Substitutions in a minibinder against an antitoxin VbhA domain-containing protein

Target, an antitoxin VbhA domain-containing protein (possibly one domain of it): MLGAKMNITMLRRAVRLRIDAILEQANEDDRLYEKGVADGYIAALVDFKGLSAIEGVSMTEDAKQAYLKQ

Starting minibinder, 79 residues: SLAALRYVKTRVEDIEETVKRSKSPRAIKASLNAVRINFRGIGQGPELEKLTKGLTPKEAIKAAAKRIRKLVAEAEAAS

Predicted complex (target, then binder):
Amino acid sequence: MLGAKMNITMLRRAVRLRIDAILEQANEDDRLYEKGVADGYIAALVDFKGLSAIEGVSMTEDAKQAYLKQ
Amino acid sequence: SLAALRYVKTRVEDIEETVKRSKSPRAIKASLNAVRINFRGIGQGPELEKLTKGLTPKEAIKAAAKRIRKLVAEAEAAS
């Protein structure tokens, strides 16, 4: 757990950047790809307790809204 | 737990809906990977692999959604 905490902090930042990057994709397929990758990171972080379930819901909803925008 | 099952159900149903009209194999496979990770989080990884053997990625996501809906319904009935 403690060793994974350093990696979790980096992964949380990376997930947020991935979610933000969804909006930057002009192509719908690329947006869906980036959403899939973000969903995978979020699931992994929830699984090893790097995110709470509530945080997981919030971040997944952000990714969905980013994908659906335009 | 029931809360964990409901969490995974919502995640997998969101993924199922978003891949529904996609024709991009790359995007659908990324989504299936996310589904697999969610199932591992509730101890259903091997069961999902057995259930989805031989299916396309899109079919596998649909099968996963059906499976998690059943698991949640069973857990609710038992509570």

The site lay on the target's helices. Binder helix 1 ran from a nonpolar patch at target Val46, Gly56 and Val57 to the charged target residues Lys35, Asp39 and Lys64. Binder helix 2 covered target Leu32, Tyr33 and a flat stretch formed by target Gly36, Gly40, Ala43 and Ala44.

All structures and outcomes here were computed, and none was measured experimentally. Each step made substitutions in the incumbent, the best binder so far, and they were carried forward only where stated.

Step 1. p.Tyr7Phe in helix 1 was paired with p.Gly45Ala in helix 3. Tyr7 had rested on target Val46, Gly56 and Val57, while Gly45 had no lasting contact. The variant seemed, by prediction, to bind more strongly than the starting design and became the incumbent. Phe7 met target Ala53, Ile54 and Val57, and helix 1 gained contacts, including a salt bridge from Glu17 to target Lys64. Losing the hydroxyl may have suited the nonpolar patch, or Ala45, still off the interface, may have steadied its helix.

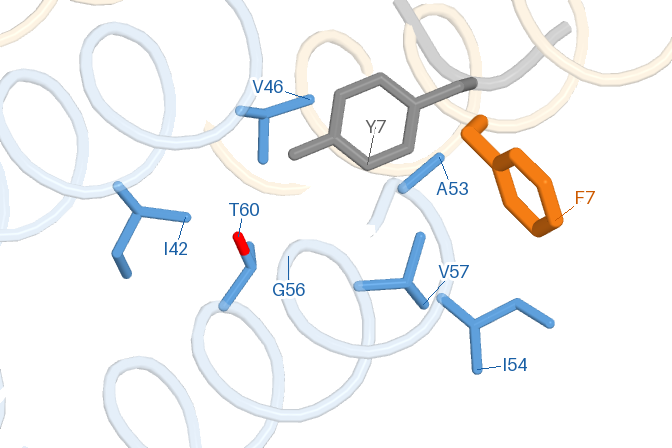
p.Tyr7Phe near target Val46, Ala53, Ile54 and Val57, with the old side chain gray, the new one orange and target residues blue. Here and below, any dashes link polar atoms that lie close in one sampled model; some don't hold up in repeat predictions, and the text doesn't count them.

Step 2. p.Glu16Leu replaced a helix 1 residue without a steady target partner. The predicted outcome was a looser binder than the incumbent. Leu16 found no partner either, so the contacts did not explain the loss.

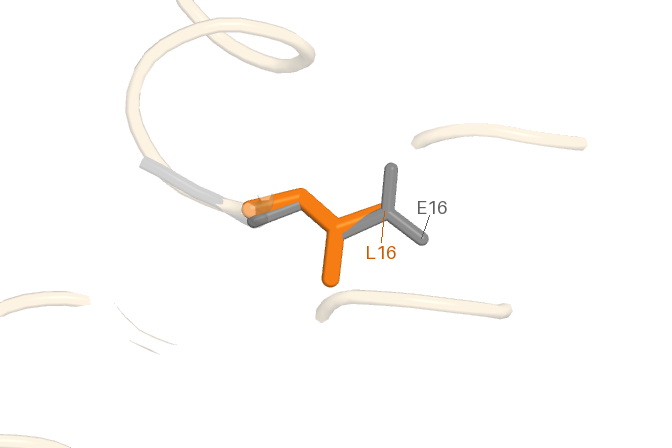
p.Glu16Leu, with no target residue near enough to draw.

Step 3. p.Ser31Val changed a helix 2 serine that had grazed target Gly36. The modelled interaction lost much strength against the incumbent. Val31 pressed on target Leu32 and Gly36, while helix 1 lost contacts with target Lys35, Asp39 and Thr60. In this background, the branched side chain may have nudged the neighbouring helix out of place.

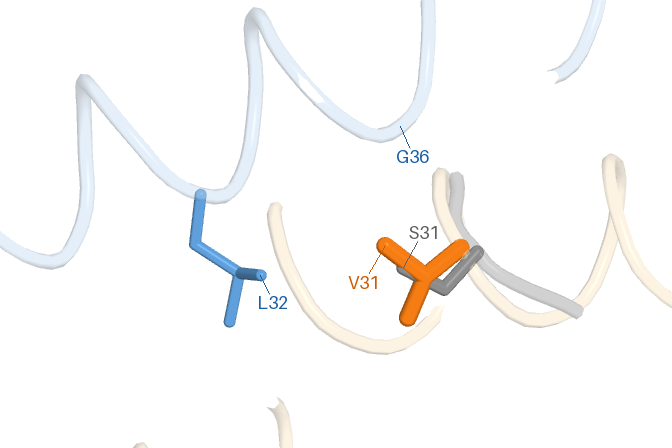
p.Ser31Val beside target Leu32 and Gly36.

Step 4. p.Ala30Phe, p.Ile37Thr and p.Arg40Lys all fell in helix 2. Ala30 had touched target Tyr33 and Gly36, Ile37 had covered target Gly40, Ala43 and Ala44, and Arg40 had formed a salt bridge with target Asp47. The variant was predicted to bind far less strongly than the incumbent and could not be placed reliably. Crowding at position 30 and lost nonpolar surface at 37 were both plausible causes.

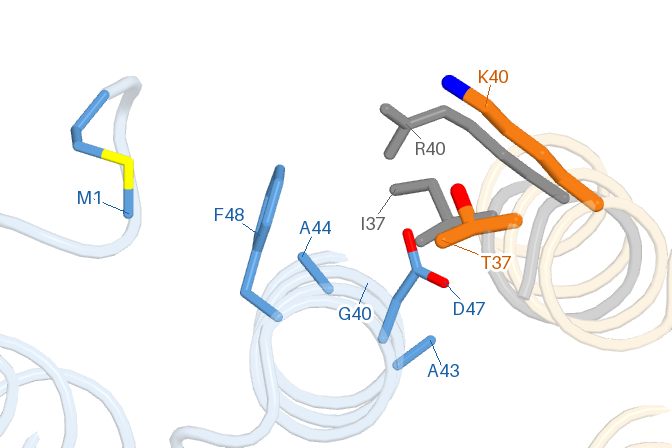
p.Ile37Thr and p.Arg40Lys with target Gly40, Ala43, Ala44 and Asp47.

Step 5. p.Ala27Gly and p.Gly41Lys altered opposite ends of helix 2, where Ala27 had sat against target Leu32 and Tyr33 and Gly41 had brushed target Asp47. The computed result was a much looser binder than the incumbent. Lys41 reached target Asp47, but Gly27 hardly met its partners, and helix 1 lost contacts. Glycine may have cost both packing and helix stability, though its effect was not isolated.

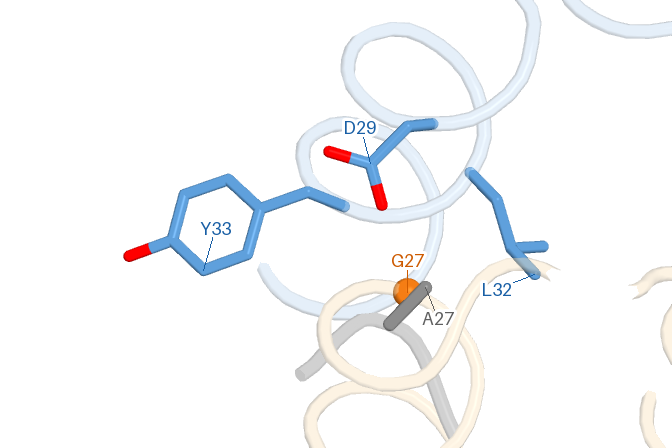
p.Ala27Gly near target Asp29, Leu32 and Tyr33.

Step 6. p.Ser24Asp changed a binder loop residue that had leaned on target Asp29. The predicted interaction lost strength against the incumbent. Asp24 kept the contact but brought two negative charges together, which probably repelled each other.

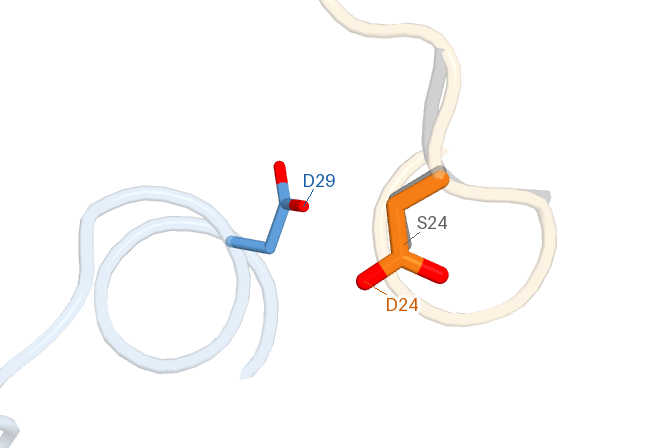
p.Ser24Asp beside target Asp29.

Step 7. p.Asp14Tyr and p.Val19Leu in helix 1 accompanied p.Ala27Leu in helix 2. Asp14 had touched target Thr60 near the like-charged target Glu61, Val19 had skimmed target Leu32, and Ala27 had met target Leu32 and Tyr33. The variant seemed, as modelled, to bind far less strongly than the incumbent. No dependable arrangement emerged, and any of the enlarged side chains might have obstructed the fit.

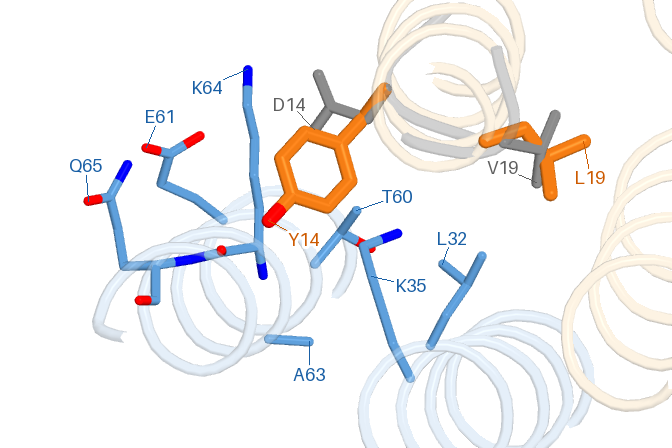
p.Asp14Tyr and p.Val19Leu laid onto the earlier design's pose, near target Leu32, Thr60, Glu61 and Lys64.

Step 8. p.Thr10Ser trimmed a helix 1 residue that had just reached target Val57. The expected outcome was a looser binder than the incumbent. Ser10 held no steady contact, suggesting that threonine's methyl group had been useful at the edge of the nonpolar patch.

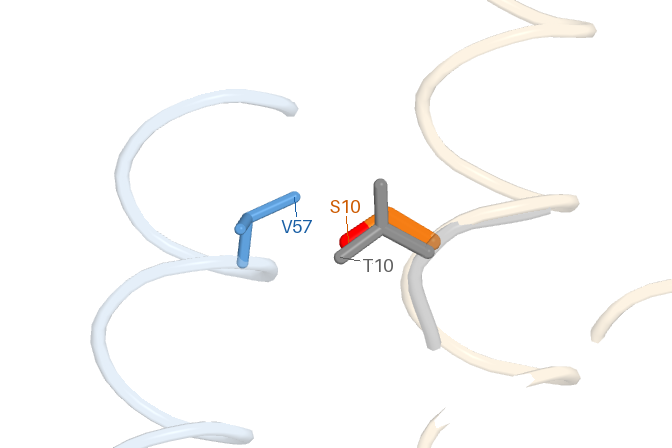
p.Thr10Ser beside target Val57.

Step 9. p.Arg11Leu replaced a helix 1 arginine that had lain against target Thr60. The computed interaction gained strength, and the variant became the incumbent. Leu11 touched target Asp39 and Thr60, while binder Phe7 additionally reached target Ile42 and Ala43. The shorter, uncharged side chain probably let the nearby ring settle further into the nonpolar patch.

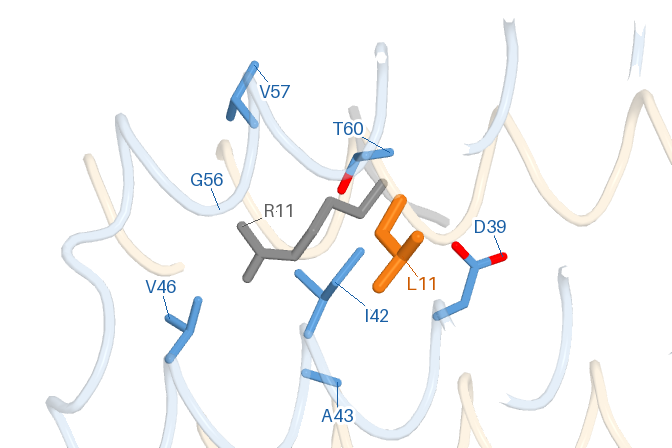
p.Arg11Leu among target Asp39, Ile42, Ala43 and Thr60.

Step 10. p.Thr18Ala, p.Ser31Val and p.Ala63Val changed helices 1, 2 and 4. Thr18 had hydrogen-bonded to target Lys35 and touched target Tyr67, Ser31 had grazed target Leu32 and Gly36, and Ala63 had no regular partner. The variant was predicted to bind about as strongly as the incumbent and was not kept. Ala18 met target Leu32 and Tyr67, Val31 met target Leu32 and Gly36, and Val63 stayed clear. Binder Phe7 traded target Ile42, Ala43 and Val46 for target Thr60, while binder Arg21 gained a salt bridge to target Glu28 and a hydrogen bond to target Tyr67. Gains may have offset losses, and the cost of Val31 apparently depended on its surroundings.

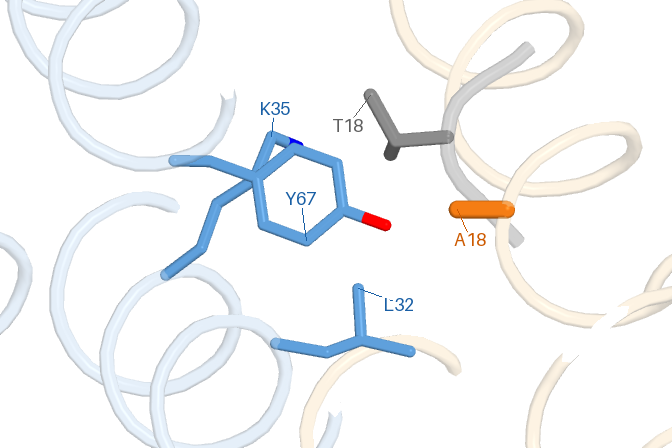
p.Thr18Ala with target Leu32, Lys35 and Tyr67.

Step 11. p.Ala4Asp and p.Thr18Ala in helix 1 came with p.Asn38Ala in helix 2. Ala4 had brushed target Ala53, Thr18 had engaged target Lys35 and Tyr67, and Asn38 had skimmed target Ala43. The predicted outcome was a tighter binder, which became the incumbent. Asp4 formed a salt bridge with target loop residue Lys49, Ala18 touched target Lys35 without the hydrogen bond, and Ala38 remained marginal. The new charge pair may have outweighed losses such as the bridge from binder Glu17 to target Lys64, but no substitution could be credited alone.

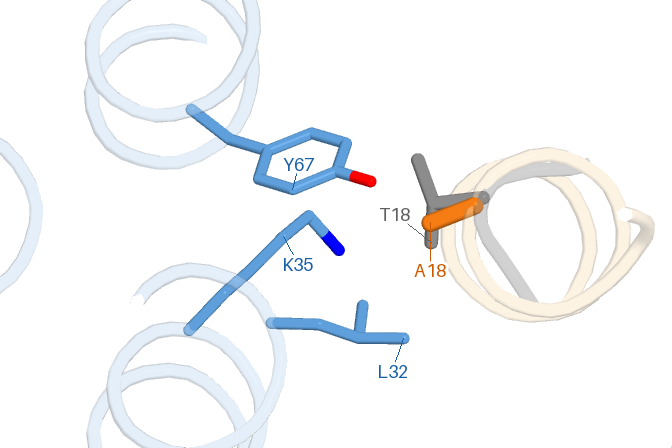
p.Thr18Ala near target Leu32, Lys35 and Tyr67.

Step 12. p.Phe7Ile and p.Asp14Leu both lay in helix 1. Phe7 had nestled among target Ile42, Ala43, Val46, Ala53, Gly56 and Val57. Asp14 had formed a salt bridge with target Lys35 and touched target Lys64, close to the like-charged target Asp39. The modelled interaction lost much strength against the incumbent, and the binder's placement became uncertain. Removing the ring, the salt bridge or both could have been responsible.

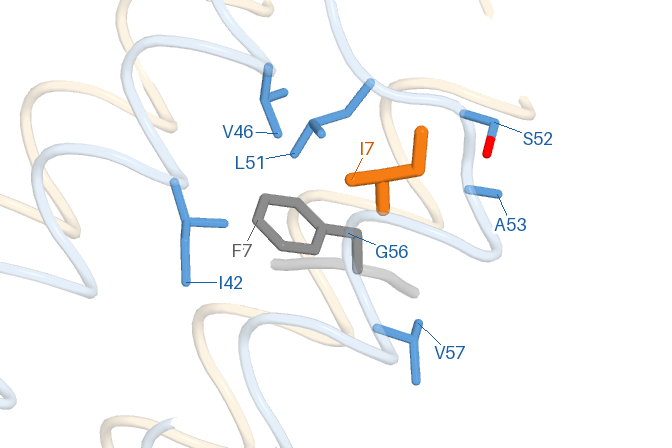
p.Phe7Ile among target Ile42, Val46, Ala53 and Val57.

Step 13. p.Ser22Trp in the loop joined p.Arg40Tyr and p.Gly41Lys in helix 2. Ser22 had grazed target Asp29 and Leu32, and Arg40 had bridged to target Asp47, which Gly41 only brushed. The variant seemed, by prediction, to bind far less strongly than the incumbent. Trp22 met target Leu32 and Lys41 met target Val46 and Asp47, but Tyr40 scarcely reached that aspartate, and binder Ala18 and Ser24 lost contacts. The broken salt bridge was one suspect, and Lys41, shared with step 5, was another.

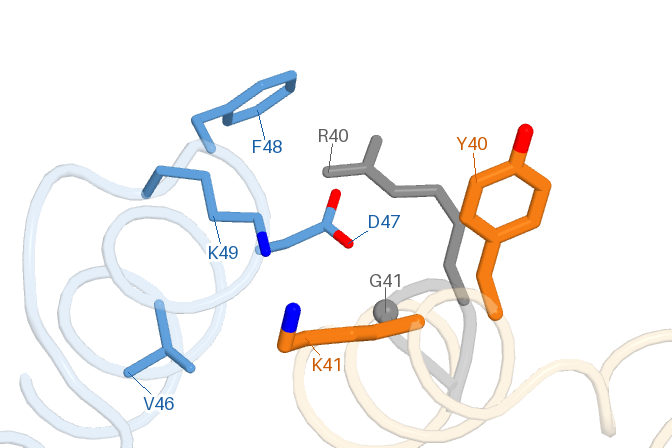
p.Gly41Lys and p.Arg40Tyr near target Val46, Asp47, Phe48 and Lys49.

Step 14. p.Leu11Val shortened the helix 1 leucine that had rested on target Asp39. The computed result was a binder on par with the incumbent, which stayed. Val11 touched target Asp39 and Thr60, suggesting that either modest aliphatic side chain could fill this space.

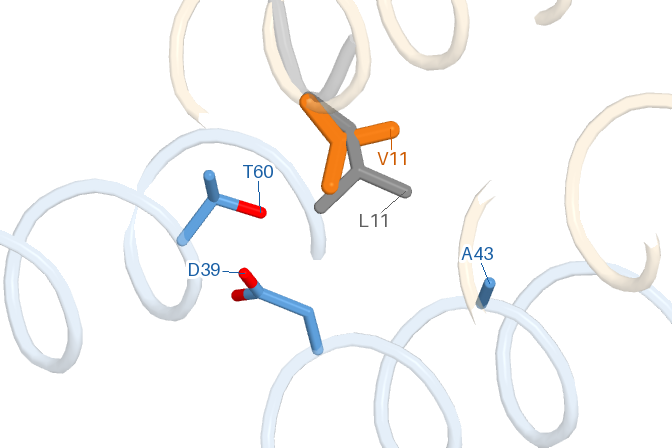
p.Leu11Val with target Asp39, Ala43 and Thr60.

Step 15. p.Phe7Trp enlarged the helix 1 ring in the nonpolar patch, and p.Ala27Phe enlarged the helix 2 residue facing target Leu32 and Tyr33. The predicted interaction fell far below the incumbent's in strength. Trp7 kept the ring's partners and hydrogen-bonded to the backbone of target Gly56, while Phe27 added target Gly36. The binder also gained polar contacts with target Asp29, but its Ala18 left target Lys35 and its Ile37 left target Gly40. Bulk at either position may have shifted the helices.

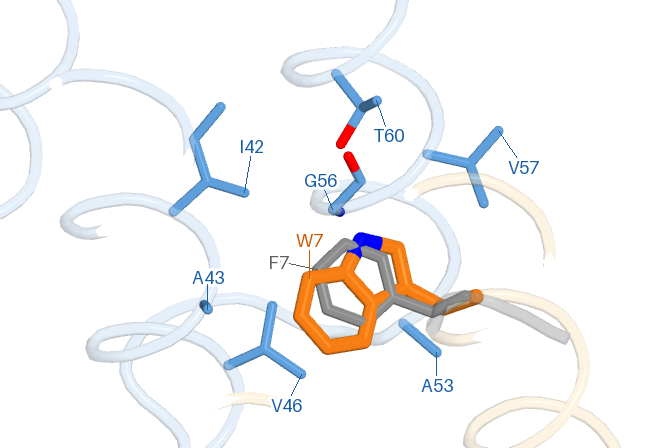
p.Phe7Trp among target Ile42, Val46, Gly56 and Val57.

Step 16. p.Ala27Leu alone replaced the helix 2 alanine lying against target Leu32 and Tyr33. The variant was expected to bind far less strongly than the incumbent and had no trustworthy placement. The helices probably approached too closely here to admit leucine, which could also have accounted for step 7.

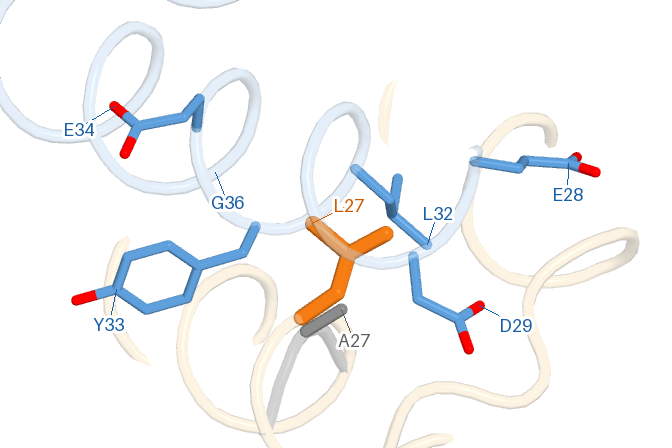
p.Ala27Leu laid onto the earlier design's pose, near target Asp29, Leu32, Tyr33 and Gly36.

Step 17. p.Ala34Arg changed a helix 2 alanine that had touched target Asp39. The modelled outcome was a much looser binder than the incumbent. Arg34 lay over target Gly36 and Gly40 and hydrogen-bonded to the backbone of the former. Despite gains elsewhere, binder Ala30 lost target Gly36, and binder Ile37 lost target Gly40 and Ala44. The long side chain probably propped helix 2 off the flat surface.

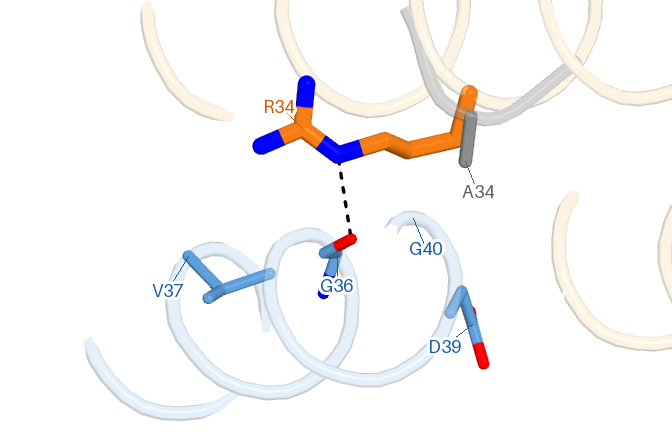
p.Ala34Arg beside target Gly36, Val37, Asp39 and Gly40.

The best design was that of step 11, carrying p.Ala4Asp, p.Tyr7Phe, p.Arg11Leu, p.Thr18Ala, p.Asn38Ala and p.Gly45Ala. It was predicted to bind far better than the start, with a confidently modelled interface.

Final sequence: SLADLRFVKTLVEDIEEAVKRSKSPRAIKASLNAVRIAFRGIGQAPELEKLTKGLTPKEAIKAAAKRIRKLVAEAEAAS

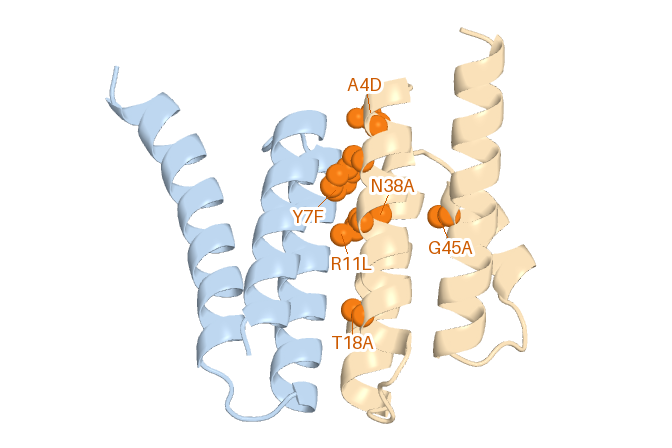
The final complex, with the target pale blue, the binder pale orange and side chains differing from the start as orange spheres.

On binder helix 1, the predictions favored phenylalanine at position 7 in the patch around target Ile42, Val46 and Val57, supported by threonine at 10 and leucine or valine at 11. Position 7 was never changed alone, so that preference remained tentative. On helix 2, they favored alanine at 27, 30 and 34, with isoleucine at 37 over the target's glycines and alanines. The evidence was clearest at 27 and 34.

The favored design also paired binder Asp4, Asp14 and Arg40 with target Lys49, Lys35 and Asp47, respectively, although no pair was tested separately. The predictions argued against bulk on the contact face of helix 2, negative charge beside target Asp29, leucine at binder position 16 and, less certainly, glycine at 27 or lysine at 41.